# A minibinder for a Companilactobacillus glycosyltransferase

The target, a Companilactobacillus glycosyltransferase or possibly one domain of it: MTKEAYIIFSKIPEPGYVKTRLQPDLSAEESARVQLIMLNKLIRNSKELSKSMTIFFAYQGFDNLITSRFLSGLPSFIHTFPQKQGSLGMKMSSAIQNVQDQGFGHVILTGSDVPQLNSEIIYKANESLNTNNIVLGPTYDGGYYLFGTSIYNVDPYLNTDISWSTSSVLDTTINLIHESNQKLYLMPTMVDVDFKADLNKVKEYVEE

The starting binder, 71 residues long: KIRITPLIFYLDDDYGYVFIFSIRNDDDDDDVEITDIDAKKDGDSFLVTIIINGKEYKYNVKDDETFSIDL

Backbone model:
């Protein structure tokens, strides 16, 4: 493997478009601020990763002006591209393929909702792909926070009939990988944090 | 009246700050066209610059505080 990539896969935290299920307890600005804190930790940690990996941000923006200004302020080592339309699986698979088409042999993709995520986790996931085809980072709610691959065309595991936003996502994905005789590595299981979670917990992870 | 809330976050000393903006128009009638918004560190505050209907407005904020522009 000659080239290694990390994709931050996230919505741009624009007020009114992120974490809206917590709106009775938080203003749109406060909800966006929580998400920005978590995304910023990934951006900050990606600086160290950029010494050995190429960093991508596969974004979903909502307002053209606000999106454009946010993107223009990102560190120059981050390569940005918009997510495609479709299901979550179609979006993730197309983002990975877009990066693979640029000649990257290892591609790690994560969301931004796991405050425990750090550069050590990304390095370990990348290292696991030396001897495995796919790496997953599970969440306790039955999804995953990390998908990584050393093989081309991950549609069979992502862009297929998966009931996204259910507790069965992880197990379904593991079965698809095993049925294809692909080698799978599992990272530590983590908690996916939403706006119902303790805001002090989010601040604690950022300030570390 | 246009209300603006900048969401401001420090990255590090090399890259400085990132900004997200909330822009709310209090009036229902809108011949309001916003064509640019930006922010930068300015001493102990942040200078927000916004172009509304071709006119440039500037406002200093100390943090994520909301401010208004009367048109």
């Amino acid at each position: 493997m000659t080239k290694e990539a990390y994709i931050i896969f996230s919505k741009i935290p624009e007020p009114g478009y992120v974490k809206t299920r917590l709106q009775p307890d938080l203003s749109a600005e406060e909800s966006a601020r929580v998400q920005l804190i978590m995304l910023n930790k990934l951006i900050r940690n990606s600086k160290e990763l950029s010494k050995s990996m190429t960093i991508f941000f596969a974004y979903q923006g909502f307002d053209n002006l606000i999106t454009s200004r946010f993107l223009s302020g990102l560190p120059s080592f981050i390569h940005t591209f918009p997510q495609k339309q479709g299901s979550l699986g179609m979006k993730m698979s197309s983002a990975i393929q877009n990066v693979q088409d640029q000649g990257f042999g290892h591609v790690i993709l994560t969301g931004s909702d796991v405050p425990q995520l750090n550069s050590e986790i990304i390095y370990k996931a990348n290292e696991s792909l030396n001897t495995n085809n796919i790496v997953l980072g599970p969440t306790y709610d039955g999804g995953y926070y990390l998908f990584g691959t050393s093989i081309y065309n991950v549609d069979p595991y992502l862009n297929t009939d998966i009931s996204w936003s259910t507790s069965s996502v992880l197990d379904t994905t593991i079965n698809l990988i095993h049925e294809s005789n692909q080698k799978l590595y599992l990272m530590p299981t983590m908690v996916d944090v939403d706006f119902k979670a303790d805001l002090n917990k989010v601040k604690e992870y950022v300030e570390e | 009246k246009i209300r603006i809330t900048p969401l401001i976050f420090y990255l590090d000393d090399d890259y400085g700050y990132v900004f997200i903006f909330s822009i709310r128009n209090d009036d229902d009638d809108d011949d309001v066209e916003i064509t640019d918004i930006d922010a930068k560190k300015d001493g102990d505050s942040f200078l927000v610059t916004i172009i509304i209907n071709g006119k440039e407005y500037k406002y200093n904020v100390k943090d994520d505080e909301t401010f208004s522009i009367d048109l």

The site combines target helices, bearing Glu29, Arg33, Leu36, Asn40, Arg44, Lys47 and Phe70, with loops bearing Pro15, Pro75 and Phe77. The binder meets it mainly through its first three strands. All structures and binding effects here are computed, not measured.

Each trial makes substitutions in the incumbent, the best binder so far, and is judged against it.

## Trial 1: Leu7 to Trp, Leu11 to Asn

What follows from enlarging one first-strand leucine and making another polar?

The pair is predicted to weaken binding. Trp7 keeps leucine's contacts with target Pro15 and Ala32 and adds Arg33 and Leu36. Asn11, however, only grazes target Asn40, Ile43 and Pro75, where leucine nestled, and loses the backbone hydrogen bond to Arg44. That loss may outweigh the gain, though neither substitution is isolated.

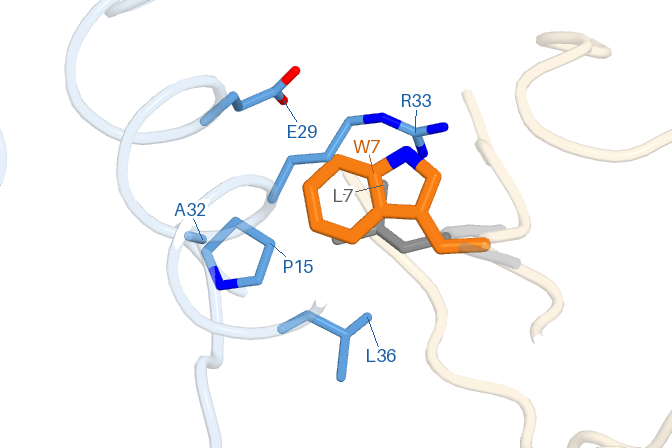
Leu7 to Trp near target Pro15, Ala32, Arg33 and Leu36, with the old side chain gray, the new orange and the target blue. Each close-up shows one of several predicted models, with close polar atoms joined by dashes; the discussion ignores those that don't recur across predictions.

## Trial 2: Tyr15 to Glu

Can an acid replace this second-strand ring?

Binding is predicted to weaken greatly. Tyrosine lies against target Lys47, Pro75 and Phe77, whereas glutamate finds no lasting partner, not even the lysine. The patch seems to need a broad packing surface.

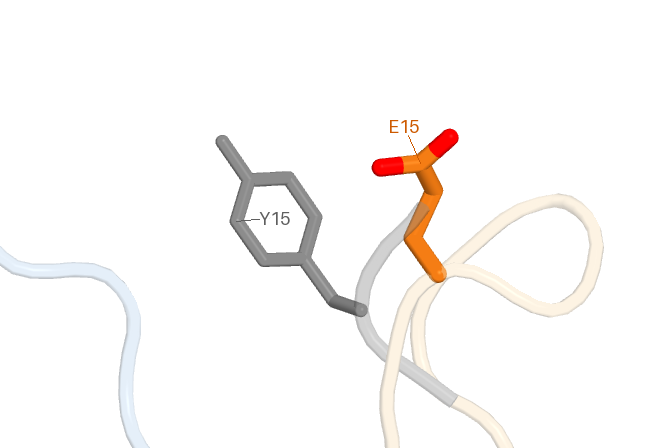
Tyr15 to Glu, with the old binder overlaid on the new pose.

## Trial 3: Leu7 to Lys, Ile34 to Met

How does a charge in the first strand fare alongside a loop methionine?

Together they are predicted to weaken binding sharply. The variant cannot be placed reliably, so its contacts are unknown. Lysine may suit leucine's nonpolar neighbours, target Pro15 and Ala32, poorly; binder Ile34 only brushed target Leu65.

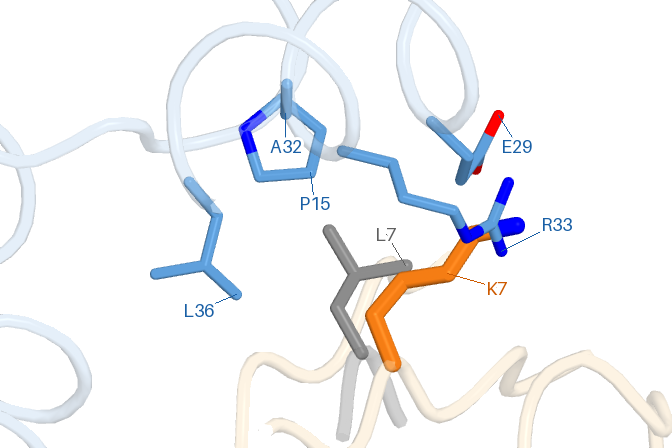
Leu7 to Lys, overlaid on the earlier pose near target Pro15, Ala32 and Arg33.

## Trial 4: Leu11 to Gln

What does an amide do here on its own?

It is predicted to weaken binding severely, leaving the pose uncertain. Leucine's hydrocarbon plausibly matches target Ile43 and Pro75 better than a polar group does, as Asn11 also suggested.

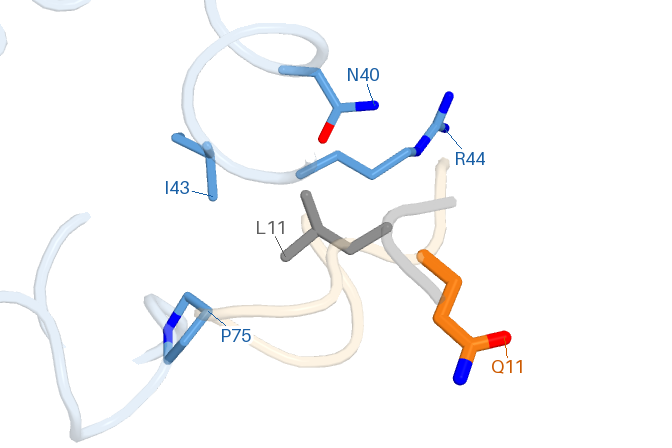
Leu11 to Gln, overlaid on the earlier pose near target Asn40, Ile43, Arg44 and Pro75.

## Trial 5: Ile34 to Tyr

Does a ring in this loop make a difference?

Predicted binding is essentially unchanged, and the incumbent stays. Tyrosine rests on target Leu65, which isoleucine scarcely reached, but this extra contact apparently adds little.

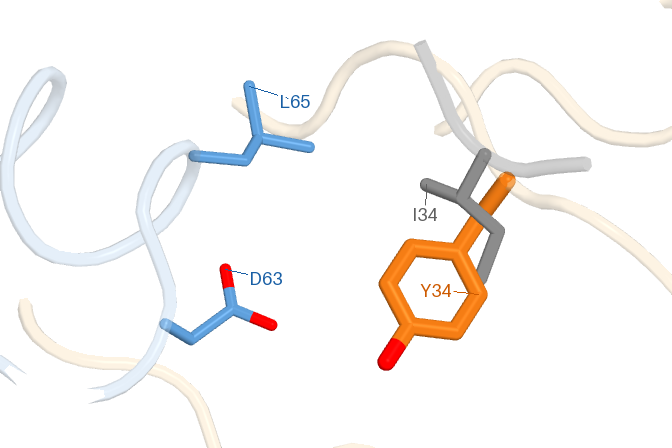
Ile34 to Tyr beside target Asp63 and Leu65.

## Trial 6: Asp12 to Ile, Arg24 to Lys

What if one strand loses an acid while the next exchanges bases?

The combination is predicted to weaken binding greatly, with no dependable pose. In the incumbent, Asp12 forms a salt bridge with target Lys47, and Arg24 with target Glu29. Isoleucine cannot pair charges, while lysine keeps its charge with shorter reach; their separate effects are unresolved.

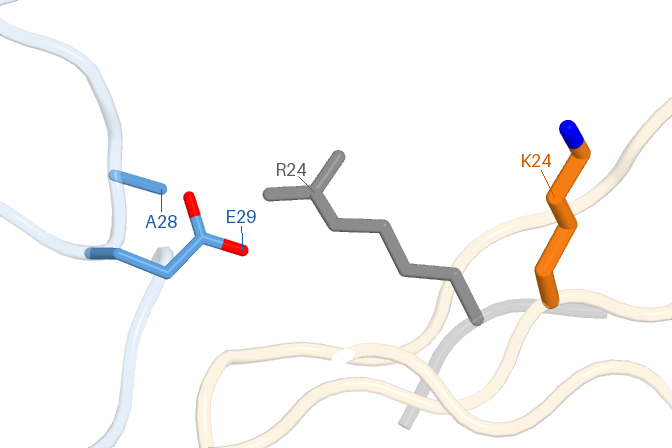
Arg24 to Lys, overlaid on the earlier pose near target Ala28 and Glu29.

## Trial 7: Asp12 to Leu

What happens when only this first-strand acid becomes nonpolar?

Predicted binding weakens drastically, and placement is again uncertain. Removing the salt bridge to target Lys47 is the likely cause, which could also explain the result with Ile12.

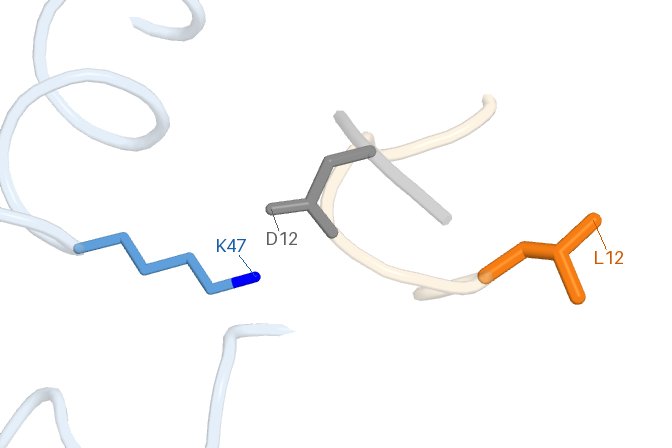
Asp12 to Leu, overlaid on the earlier pose near target Lys47.

## Trial 8: Asp14 to Lys, Ile37 to Tyr

How does a charge reversal in a loop combine with a third-strand ring?

These substitutions are predicted to weaken binding greatly. Asp14 paired with target Lys47, which lysine could repel. Binder Ile37 sat against target Leu65 and hydrogen-bonded through its backbone to Arg69, an arrangement tyrosine might crowd. Without a trustworthy pose, both explanations are tentative.

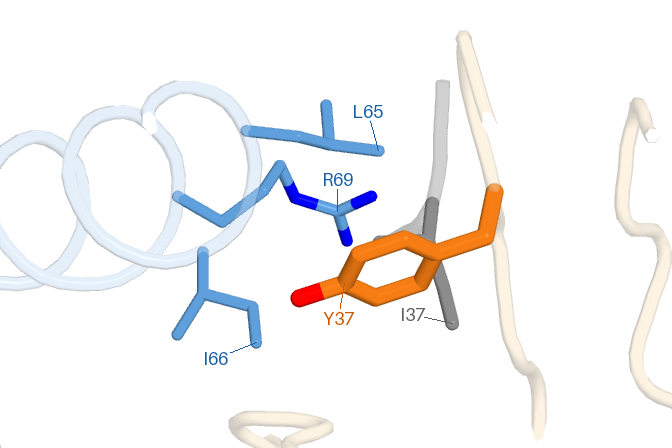
Ile37 to Tyr near target Leu65, Ile66 and Arg69.

## Trial 9: Thr5 to Arg, Phe19 to Leu

What comes of a base in the first strand and a smaller side chain in the second?

Much weaker binding is predicted, with no settled placement. Thr5 touched target Glu29, and Phe19 only skimmed target Phe70. Arginine might have complemented the glutamate, so these contacts do not explain the result.

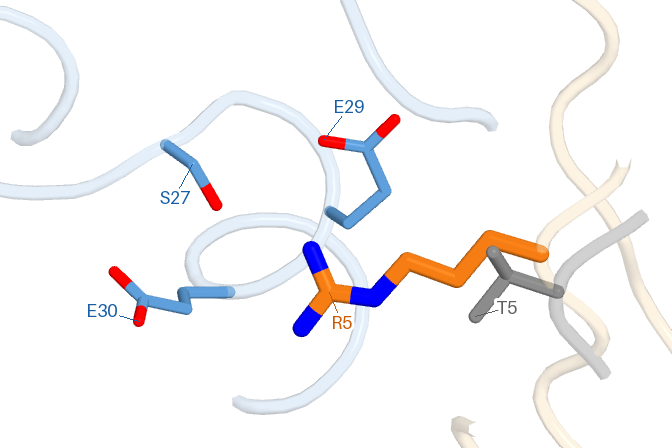
Thr5 to Arg near target Ser27, Glu29 and Glu30.

## Trial 10: Tyr15 to Glu, Phe21 to Tyr

How does Glu15 behave with a hydroxyl added elsewhere on its strand?

This pair is predicted to weaken binding heavily, and its pose is unresolved. Phe21 had only glancing contact with target Pro15, Ile66 and Arg69. Losing Tyr15's packing could suffice as an explanation, given trial 2.

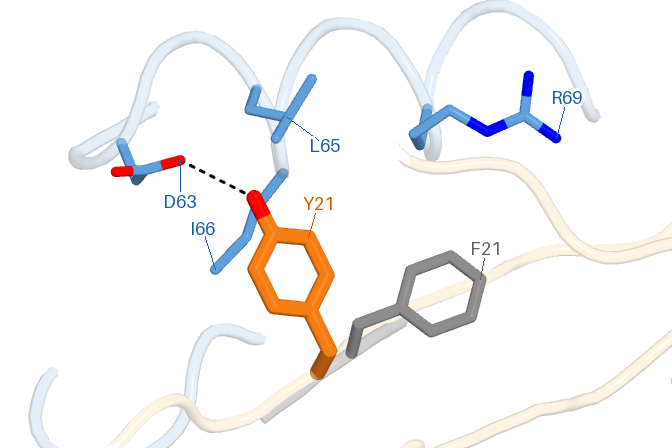
Phe21 to Tyr near target Leu65, Ile66 and Arg69.

## Trial 11: Arg24 to Phe

Can a ring stand in for this second-strand base?

The substitution is predicted to weaken binding greatly. Phenylalanine loses the salt bridge to target Glu29 and makes no stable contact. The binder shifts, and its Asp38 parts from target Arg69, suggesting that arginine helps hold the whole pose.

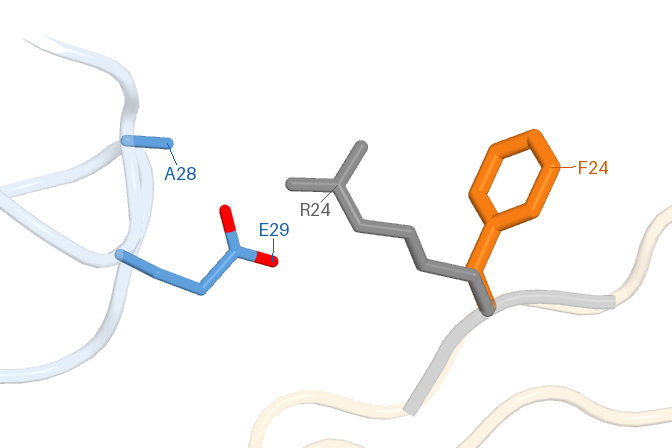
Arg24 to Phe near target Ala28 and Glu29.

## Trial 12: Leu11 to Ile

Does moving this side chain's branch point matter?

Isoleucine is predicted to strengthen binding, and the variant becomes the incumbent. It retains target Pro75 and the backbone bond to Arg44, but no longer packs against Asn40 or Ile43. Elsewhere, binder Val18 gains target Gly73 and Leu74, and binder Leu7 gains Arg33, while contact with target Ile66 and a salt bridge to Arg33 lapse. Unlike the amides, isoleucine stays nonpolar, and its beta branching favors strands, which may improve the seating.

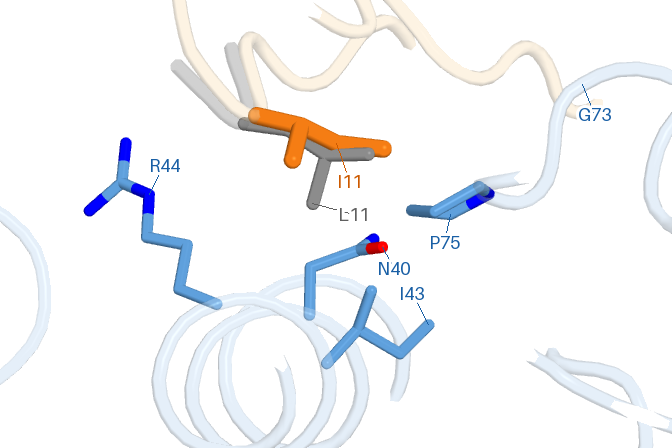
Leu11 to Ile among target Asn40, Ile43, Arg44, Gly73 and Pro75.

## Trial 13: Phe9 to Asp, Thr66 to Ser

What results from an acid in the first strand and a trimmed loop residue?

They are predicted to weaken binding sharply, yielding no credible pose. Phe9 covered target Leu36, Ile37, Asn40 and Arg44, while binder Thr66 had no persistent contact. Aspartate offers less packing surface, but this trial cannot assign the loss to either substitution.

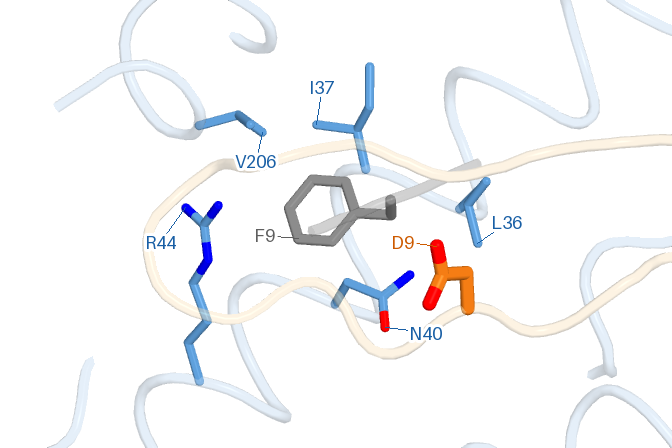
Phe9 to Asp, overlaid on the earlier pose near target Leu36, Ile37, Asn40 and Arg44.

## Trial 14: Phe9 to Asp, Tyr59 to Arg

And the same acid with an arginine in the fifth strand?

This combination is predicted to strengthen binding, and both substitutions join Ile11 in the incumbent. Asp9 gives up target Ile37 but still touches Leu36, hydrogen-bonds to Asn40 and forms a salt bridge with Arg44. Binder Tyr10 adds a backbone bond to Asn40 as Ile11 loses its own to Arg44, and binder Val18 trades target Gly73 and Leu74 for Leu36 and Asn40.

Aspartate plausibly complements these polar partners, yet it is never tested alone. Position 59 makes no lasting contact before or after, so contacts leave the contrast with trial 13 unexplained.

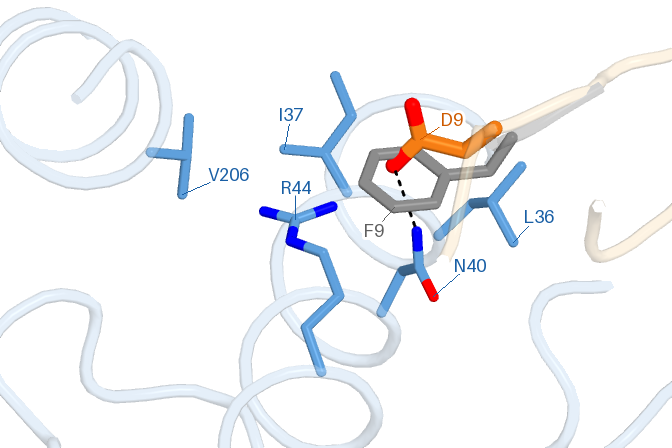
Phe9 to Asp beside target Leu36, Ile37, Asn40 and Arg44.

## Trial 15: Ile8 to Thr, Val18 to Leu

What about a polar residue in the first strand and a longer one in the second?

Binding is predicted to weaken greatly, and the variant has no reliable placement. Ile8 made a backbone hydrogen bond to target Arg33, and Val18 fitted against target Leu36, Asn40 and Phe70. Leucine may crowd that space, or threonine may unsettle the strand.

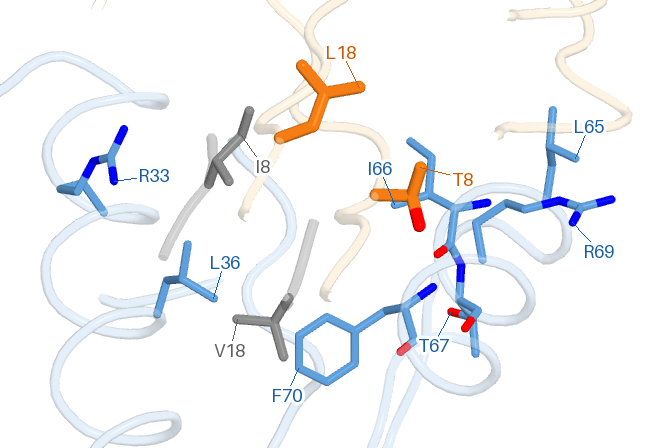
Val18 to Leu and Ile8 to Thr, overlaid on the earlier pose near target Arg33, Leu36 and Phe70.

## What this target wants

The best design comes from trial 14 and carries Asp9, Ile11 and Arg59: KIRITPLIDYIDDDYGYVFIFSIRNDDDDDDVEITDIDAKKDGDSFLVTIIINGKEYKRNVKDDETFSIDL

It is predicted to bind far more strongly than the start, with a confidently modelled interface.

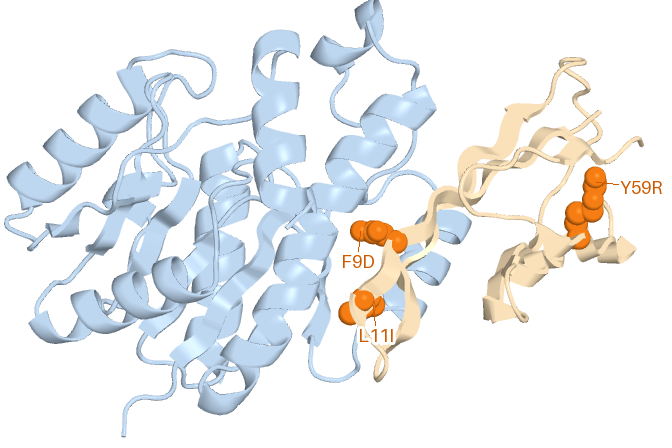
The final complex, with the target pale blue, the binder pale orange and side chains that differ from the start as orange spheres.

The predictions favor complementary charges: binder Asp12 and, less directly tested, Asp14 facing target Lys47, and binder Arg24 facing target Glu29. Binder Asp9 suits target Asn40 and Arg44, but is favored only in the design that also carries Arg59.

For packing, they favor binder Tyr15 against target Lys47, Pro75 and Phe77, and nonpolar, branched Ile11 against Pro75. Binder Leu7, Val18, Ile20 and Ile37 supply further hydrocarbon contacts, although none is tested alone, and the backbone at binder positions 8, 10 and 37 adds hydrogen bonds.

They disfavor amides at binder position 11, nonpolar residues at 12, glutamate at 15 and phenylalanine at 24. Extra contact with target Leu65 from binder position 34 brings no predicted benefit.